Client: The target is a peptidase from the Bacteroidota/Chlorobiota group.

Target sequence: MIESIAHKGLRLLWEKNDASKLPSEQVEKIRRILSILNTAKTLDPLRMIPGYKLHSLSGDLKGFWSVWVTGNYRIYFRFEEGSVFDINYSDYH

Starting nanobody sequence: EVQLVESGGGVVQPGRSLRLSCAASGFDISDHNMHWVRQAPGKGLEWIGNINGMGFTNYNPSLKSLVTISRDDSTNTLYLQMNSLRAEDTAIYYCARGGQGRSRSRLRKLEYWGKGTLVTVSS

Backbone model:
């Protein structure tokens, strides 16, 4: 279940169905990722989709997981006991 | 002006069903994360569930099998269906509009609240 979203553009989409702050070509994949995050009890559904490239992050983002959206863009989040929080979206380099 | 007015409360017998309504004005409910919350006598606030702008619902796990949240965009009305009511479901029921907060607490994100409607489950 999604508990919190840090990124404003993702939060507008999730809370208000307002995609205006996200790249239009990415919106449908972002919707699918958010839907999976909201229903996931474990990370296995994300792990089973090879194109999502699920992996844990290190350094300043230790404790976060990342999934690929397209190009250099990623959605990253914290996951604990079926809860998802601090969801963010950025260009990954 | 944002307003939320709950209705449909009253006295019901255990085992019965009840549907509460929340009439919204000053905004479109389809564009917001809308919540139901209750407070039993002498207890704290308990989050029941929500329906967000994308149309997804989430429920308090302890209540999931007993409640359903829906909305009617044409009448700007939020609904709470409650089934198999028990004495412990006696409470004031509130609808509330969620904000853009980043808090982990669902209750801390709620910006606007209705006045509540009382449901009493009694034989």

Consultant: All structures and binding outcomes discussed here are computed predictions, not measurements.

Client: What does Lys109Leu, in the binder's CDR3 loop, do?

Consultant: It is predicted to destabilize the complex greatly relative to the start. Lys109, numbered sequentially along its chain like every residue here, hydrogen-bonds to the backbone of target Glu3. Leucine's side chain cannot donate that bond, which may explain why the mutant has no reliable placement on the target. Lysine stays.

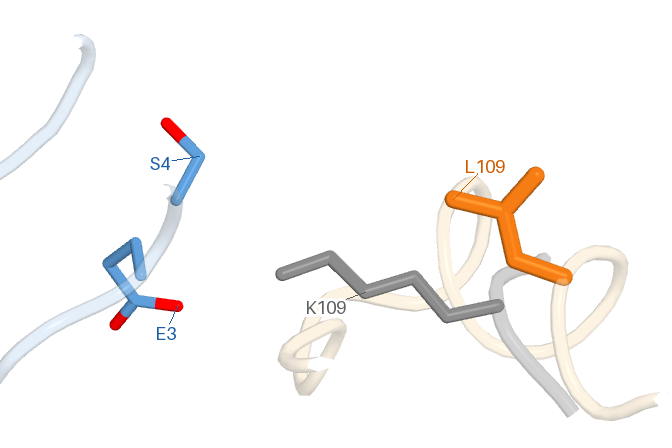
Lys109Leu near target Glu3 and Ser4, with the old side chain gray, the new one orange and target residues blue. The close-ups each come from a single predicted structure, whose polar contacts are dashed; some don't hold up in repeat predictions, and the text doesn't count them.

Client: What about Asp31His in CDR1 with Phe56Ile in CDR2?

Consultant: The calculation strongly favors this pair, making it the best design so far. Binder Asp31 only grazes target Glu15 and Lys16, whereas histidine hydrogen-bonds to the Lys16 backbone and removes a negative charge near Glu15. Binder Phe56 rests against target Trp14 and Ser35, and the smaller isoleucine keeps the hydrophobic contact with Trp14. Either mutation could supply the gain, and both carry forward.

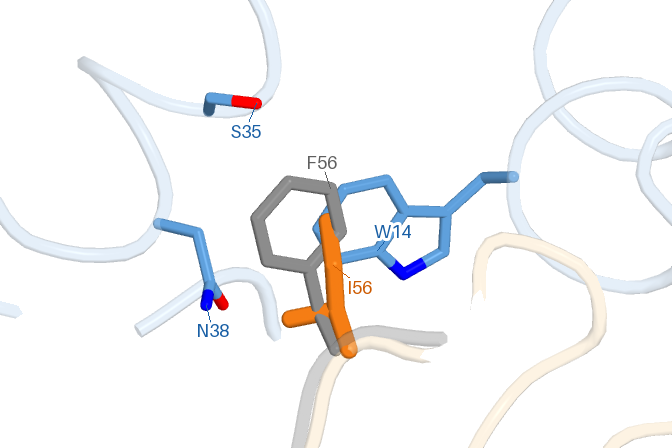
Phe56Ile beside target Trp14, Ser35 and Asn38.

Client: How does Gln100Arg in CDR3 compare with that design?

Consultant: It is disfavored, so glutamine stays. The backbone of binder Gln100 hydrogen-bonds to target Arg11. Arginine makes no lasting contact there, and binder Arg102 also leaves target Ala6. Another positive charge may be hard to accommodate so near Arg11.

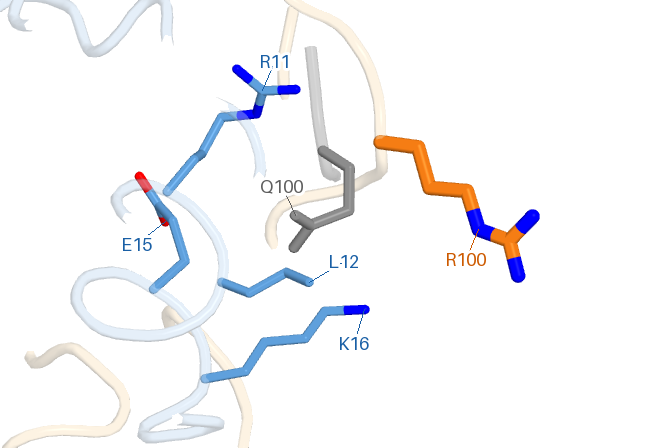
Gln100Arg with target Arg11, Leu12, Glu15 and Lys16.

Client: And Tyr59Trp in CDR2 together with Arg108Lys in CDR3?

Consultant: Together they are predicted to stabilize the complex, and both join the best design so far. The contacts do not explain why. Either aromatic residue at binder position 59 only brushes target Met1, and neither basic residue at 108 touches the target consistently.

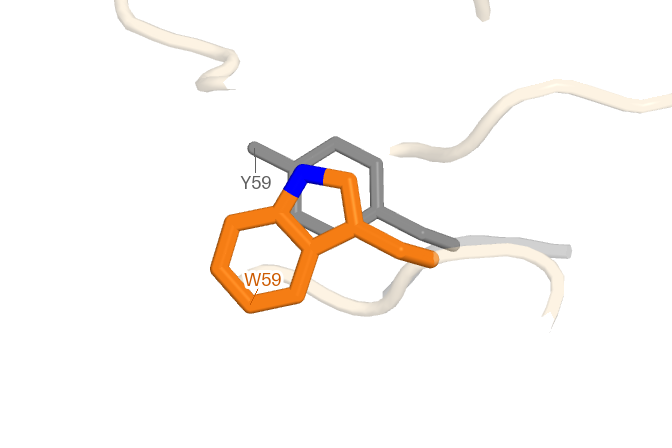
Tyr59Trp, with no target residue near enough to draw.

Client: What happens with Arg106Ala in CDR3?

Consultant: The calculation disfavors it, and it is dropped. Binder Arg106 lies against target Met1 and forms a salt bridge with target Glu3, while the short alanine reaches neither. The binder also loses hydrogen bonds from Asn33 to target Glu15 and from Gln100 to target Arg11. Contacts gained elsewhere, including binder Arg102 against Met1, apparently do not compensate.

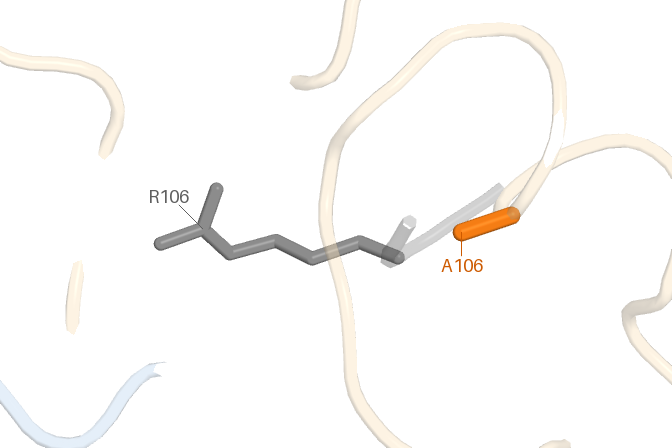
Arg106Ala, with no target residue within drawing range.

Client: What about Arg106Met at the same position?

Consultant: This mutation is predicted to stabilize the complex and gives the new best design so far. Methionine gives up the salt bridge and only skims target Met1, Ile2 and Glu3. However, binder Arg104 now pairs with Glu3, leaving a site where it bridged to target Asp86 but sat near the like charge of target Arg78. That exchange may be the benefit. Since alanine is disfavored, simply removing the charge at 106 seems insufficient, and a longer side chain may help arrange the loop.

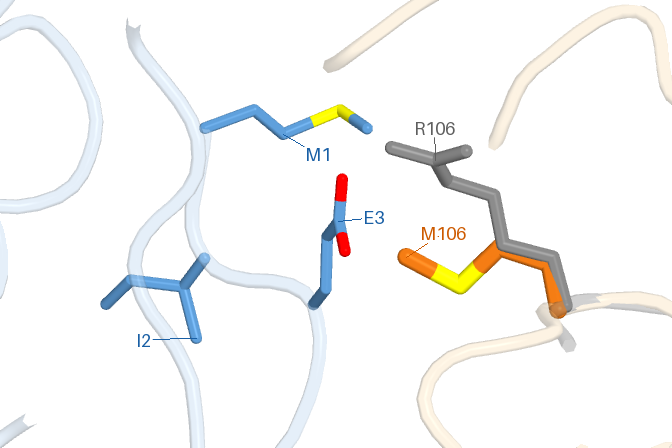
Arg106Met alongside target Met1, Ile2 and Glu3.

Client: How does a design with Met54Phe in CDR2 and Arg102Ile in CDR3 fare?

Consultant: It is heavily disfavored, and neither mutation is kept. Binder Met54 nestles among target Leu13, Trp14, Asn17 and Arg31, while binder Arg102 lies along target Ala6 and Arg11. The mutant cannot be placed with confidence. A rigid ring may fit poorly where methionine can bend, or isoleucine may lack arginine's reach, but the pair does not separate these effects.

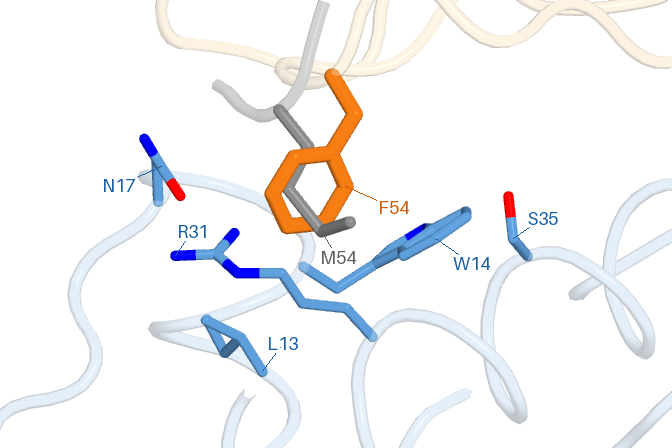
Met54Phe among target Leu13, Trp14, Asn17, Arg31 and Ser35.

Client: And Met54Val combined with Gln100Ile?

Consultant: A large destabilization is predicted, so both are set aside. No dependable binding arrangement emerges. Valine is shorter than methionine and branches near the backbone, so it may underfill that site. In the best design so far, binder Gln100 hydrogen-bonds to target Arg11 through both backbone and side chain, and isoleucine cannot supply the latter bond. Either change could be responsible.

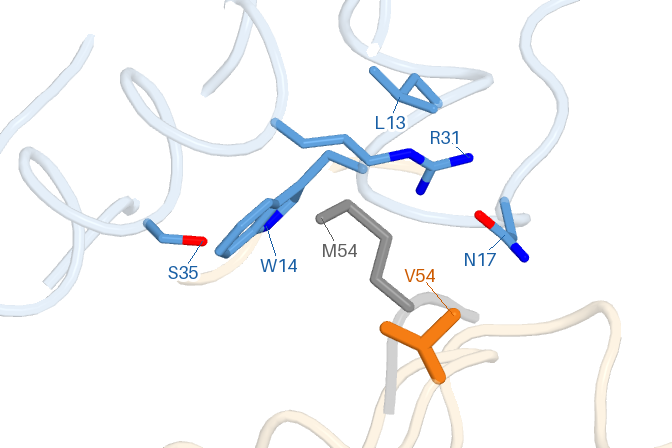
Met54Val with target Leu13, Trp14, Asn17, Arg31 and Ser35.

Client: What do Gly53Val and Trp59Tyr do in CDR2?

Consultant: The calculation strongly disfavors them, and neither carries forward. Binder Gly53 makes a backbone-to-backbone hydrogen bond with target Glu15, whereas the mutant's position on the target is uncertain. Earlier designs tolerate Tyr59, so valine is the likelier cause, perhaps because it obstructs the close approach of the two backbones.

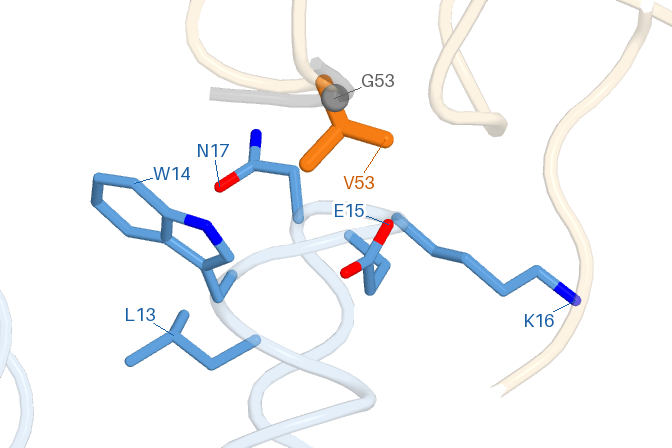
Gly53Val beside the target stretch from Leu13 to Asn17.

Client: What is the effect of Arg104Leu in CDR3?

Consultant: It is predicted to destabilize the complex severely, so arginine remains. Binder Arg104 presses against target Glu3 and Phe85 and pairs its charge with Glu3. Leucine holds no persistent contact. Binder Gln100 also loses its bonds to target Arg11, and binder Arg102 leaves target Ala6, suggesting that Arg104 steadies the surrounding loop.

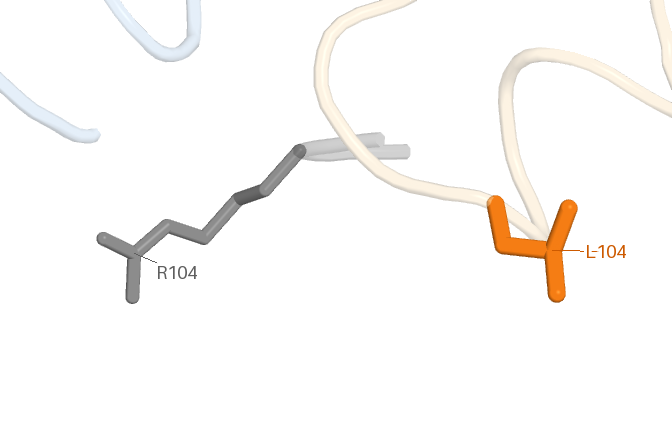
Arg104Leu, with no target residue close enough to show.

Client: How about Asn52Phe in CDR2?

Consultant: This design is sharply disfavored and is not kept. Binder Asn52 sits against target Trp14 and hydrogen-bonds to its backbone. With phenylalanine, the model finds no convincing placement. An aromatic ring might seem a natural partner for tryptophan, but it adds bulk and removes the small amide that this spot probably needs.

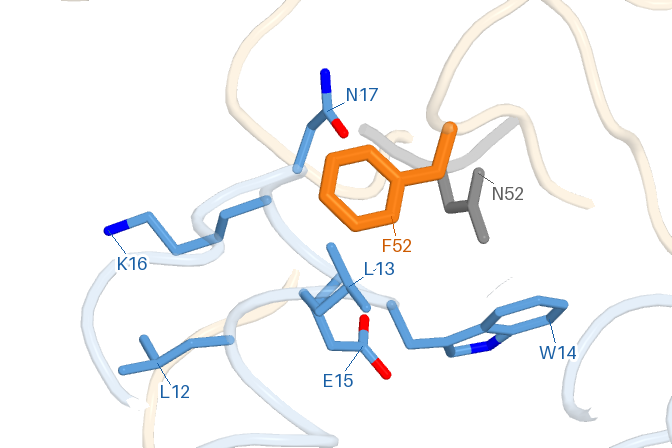
Asn52Phe next to target residues Leu12 through Asn17.

Client: And Asn33Ile in CDR1?

Consultant: The prediction is a much less stable complex, so asparagine stays. Binder Asn33 touches target Glu15 and hydrogen-bonds to it through both backbone and side chain. Isoleucine keeps the touch but loses the bonds, and the binder's Gln100 bonds to target Arg11 disappear too. Nonpolar packing appears to be a poor substitute for a polar partner to this glutamate.

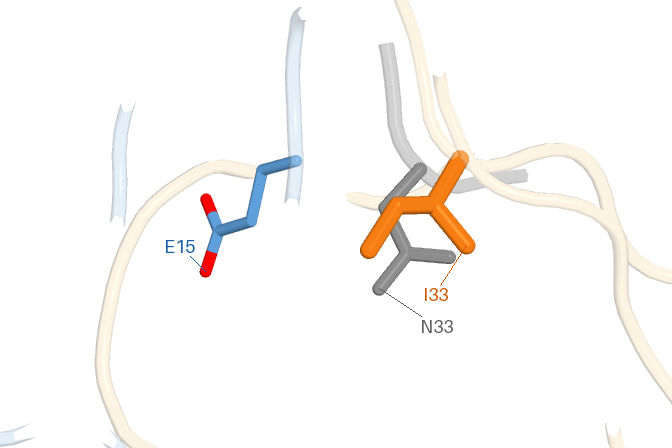
Asn33Ile with target Glu15.

Client: What comes of pairing Arg102Ser with Arg104Gln?

Consultant: The pair is strongly disfavored by the calculation and is discarded. Serine trades arginine's packing on target Ala6 and Arg11 for a faint touch on target Met1 and Ile2. Neutral glutamine loses the contacts with target Glu3 and Phe85. Binder Gly101 gains a backbone bond to target Glu15, but binder Asn33 loses its own. The missing salt bridge fits the Arg104Leu result, though serine may contribute.

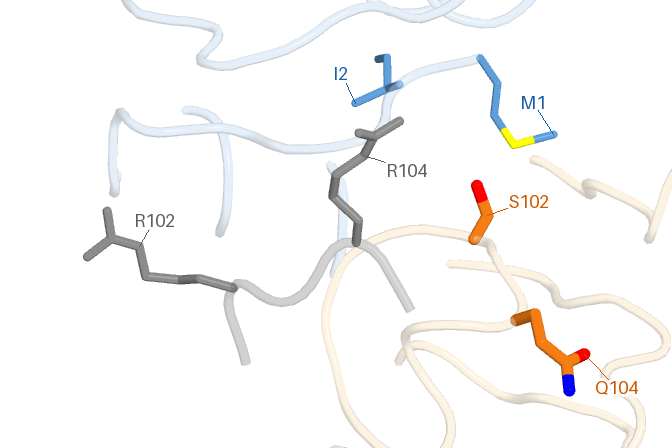
Arg102Ser and Arg104Gln with target Met1 and Ile2.

Client: What about Gln100Ile with Arg102Pro?

Consultant: They are predicted to destabilize the complex greatly, and neither is retained. Isoleucine settles against target Leu12 and Lys16 in place of glutamine's bonds to target Arg11. Proline only grazes target Ser4, Ile5 and Arg11. The binder shifts, its framework Trp47 leaving target Met1 and its Lys109 releasing target Glu3. Proline's constrained backbone may reshape the loop, but its effect is not isolated.

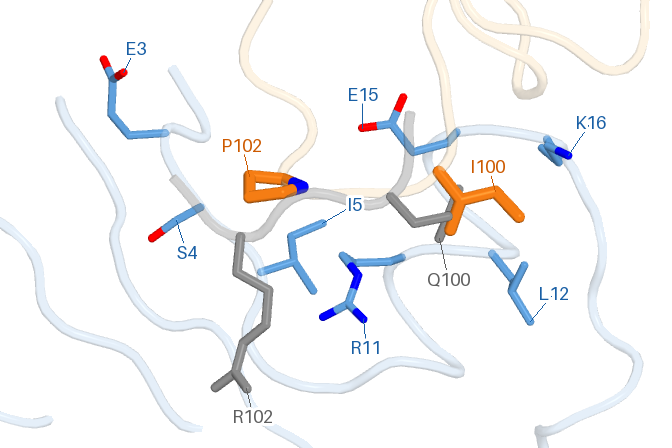
Gln100Ile and Arg102Pro amid target Glu3, Ser4, Ile5, Arg11, Leu12, Glu15 and Lys16.

Client: How does Gln100Phe do on its own?

Consultant: Predicted stability is essentially unchanged, and the best design so far keeps glutamine. Phenylalanine replaces the hydrogen bonds with packing against target Lys8, Arg11 and Leu12, while binder His31 picks up its bond to the target Lys16 backbone again. Lysine and arginine have long hydrocarbon stems that a ring can lean on, which may offset the lost polar contacts.

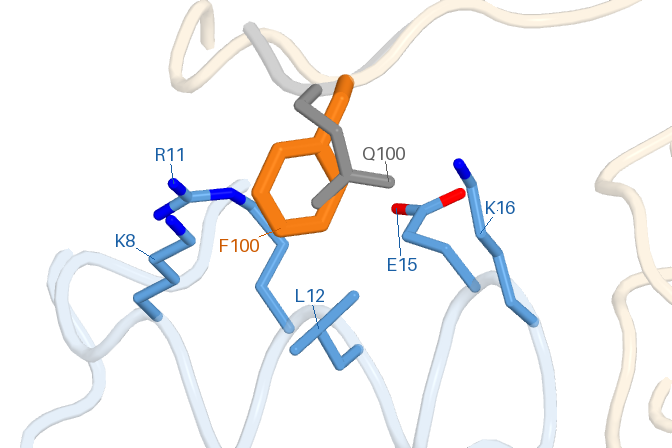
Gln100Phe near target Lys8, Arg11, Leu12, Glu15 and Lys16.

Client: And Gly101Arg plus Arg104Phe in CDR3?

Consultant: The calculation disfavors this design by a wide margin, so it is dropped. Binder Gly101 lightly touches target Arg11, and binder Arg104 engages target Glu3 and Phe85, but neither replacement maintains a contact. The binder also loses its Arg102 packing and its Lys109 bond to Glu3. Removing the salt bridge is again a plausible cause, although replacing a flexible glycine could matter too.

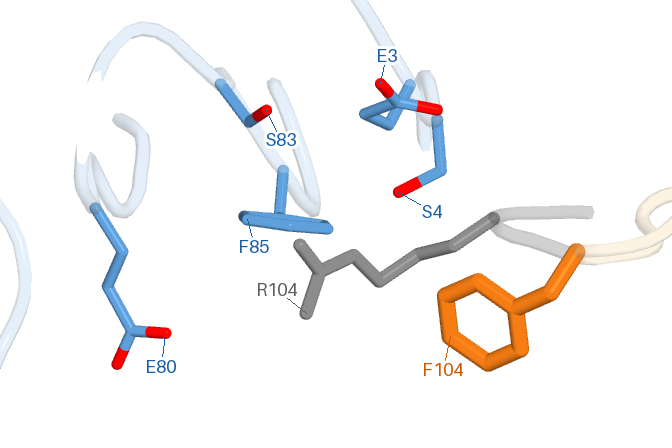
Arg104Phe with target Glu3, Ser4, Glu80, Ser83 and Phe85.

Client: What does Gly53Arg do?

Consultant: It is predicted to be highly destabilizing, and glycine stays. Where glycine bonds to the backbone of target Glu15, arginine leaves the binder without a trustworthy placement. This single mutation supports the inference from the Gly53Val design that there is little room for a side chain here.

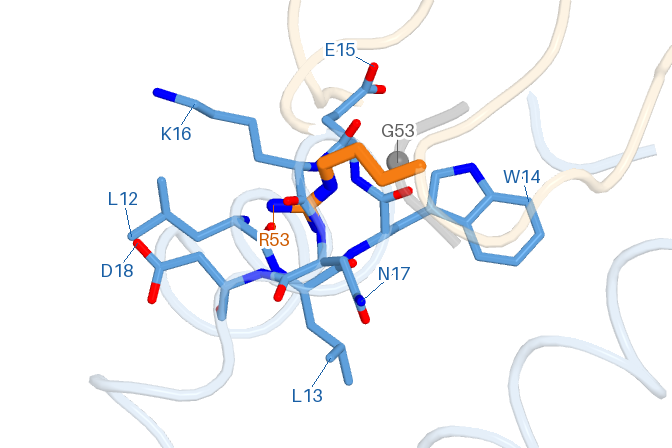
Gly53Arg beside target residues Leu12 through Asp18.

Client: Which design is best overall?

Consultant: The one carrying Asp31His, Phe56Ile, Tyr59Trp, Arg106Met and Arg108Lys. The calculation strongly favors it over the start and models its interface with confidence.

Final sequence: EVQLVESGGGVVQPGRSLRLSCAASGFDISHHNMHWVRQAPGKGLEWIGNINGMGITNWNPSLKSLVTISRDDSTNTLYLQMNSLRAEDTAIYYCARGGQGRSRSMLKKLEYWGKGTLVTVSS

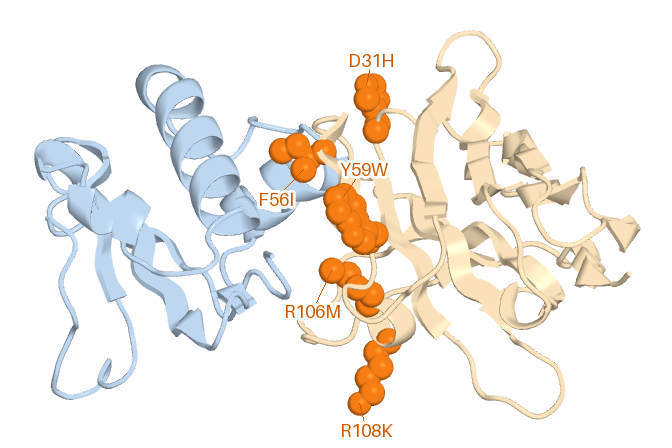
The whole final complex, with the target pale blue, the binder pale orange and side chains that differ from the start as orange spheres.

Client: So what does this target want from a binder?

Consultant: The predictions favor a close, hydrogen-bonded fit to the target helix bearing Trp14 and Glu15. On the binder, that means small amides at 33 and 52, glycine at 53 and probably flexible methionine at 54. Binder Ile56 adds packing on Trp14, while binder Trp47 and Asn58 meet target Met1, with Asn58 also bonding to target Asn38.

In CDR3, they favor Arg104 and Lys109 engaging target Glu3 through a salt bridge and a bond to its backbone, with methionine preferred over arginine or alanine at 106. Binder position 100 accepts glutamine or phenylalanine beside target Arg11, but arginine is disfavored. Binder Arg102 seems worth keeping, though it is changed only in pairs. The main things to avoid are added bulk at binder positions 52 and 53 and hydrophobic replacements for the polar contacts at 33, 104 and 109.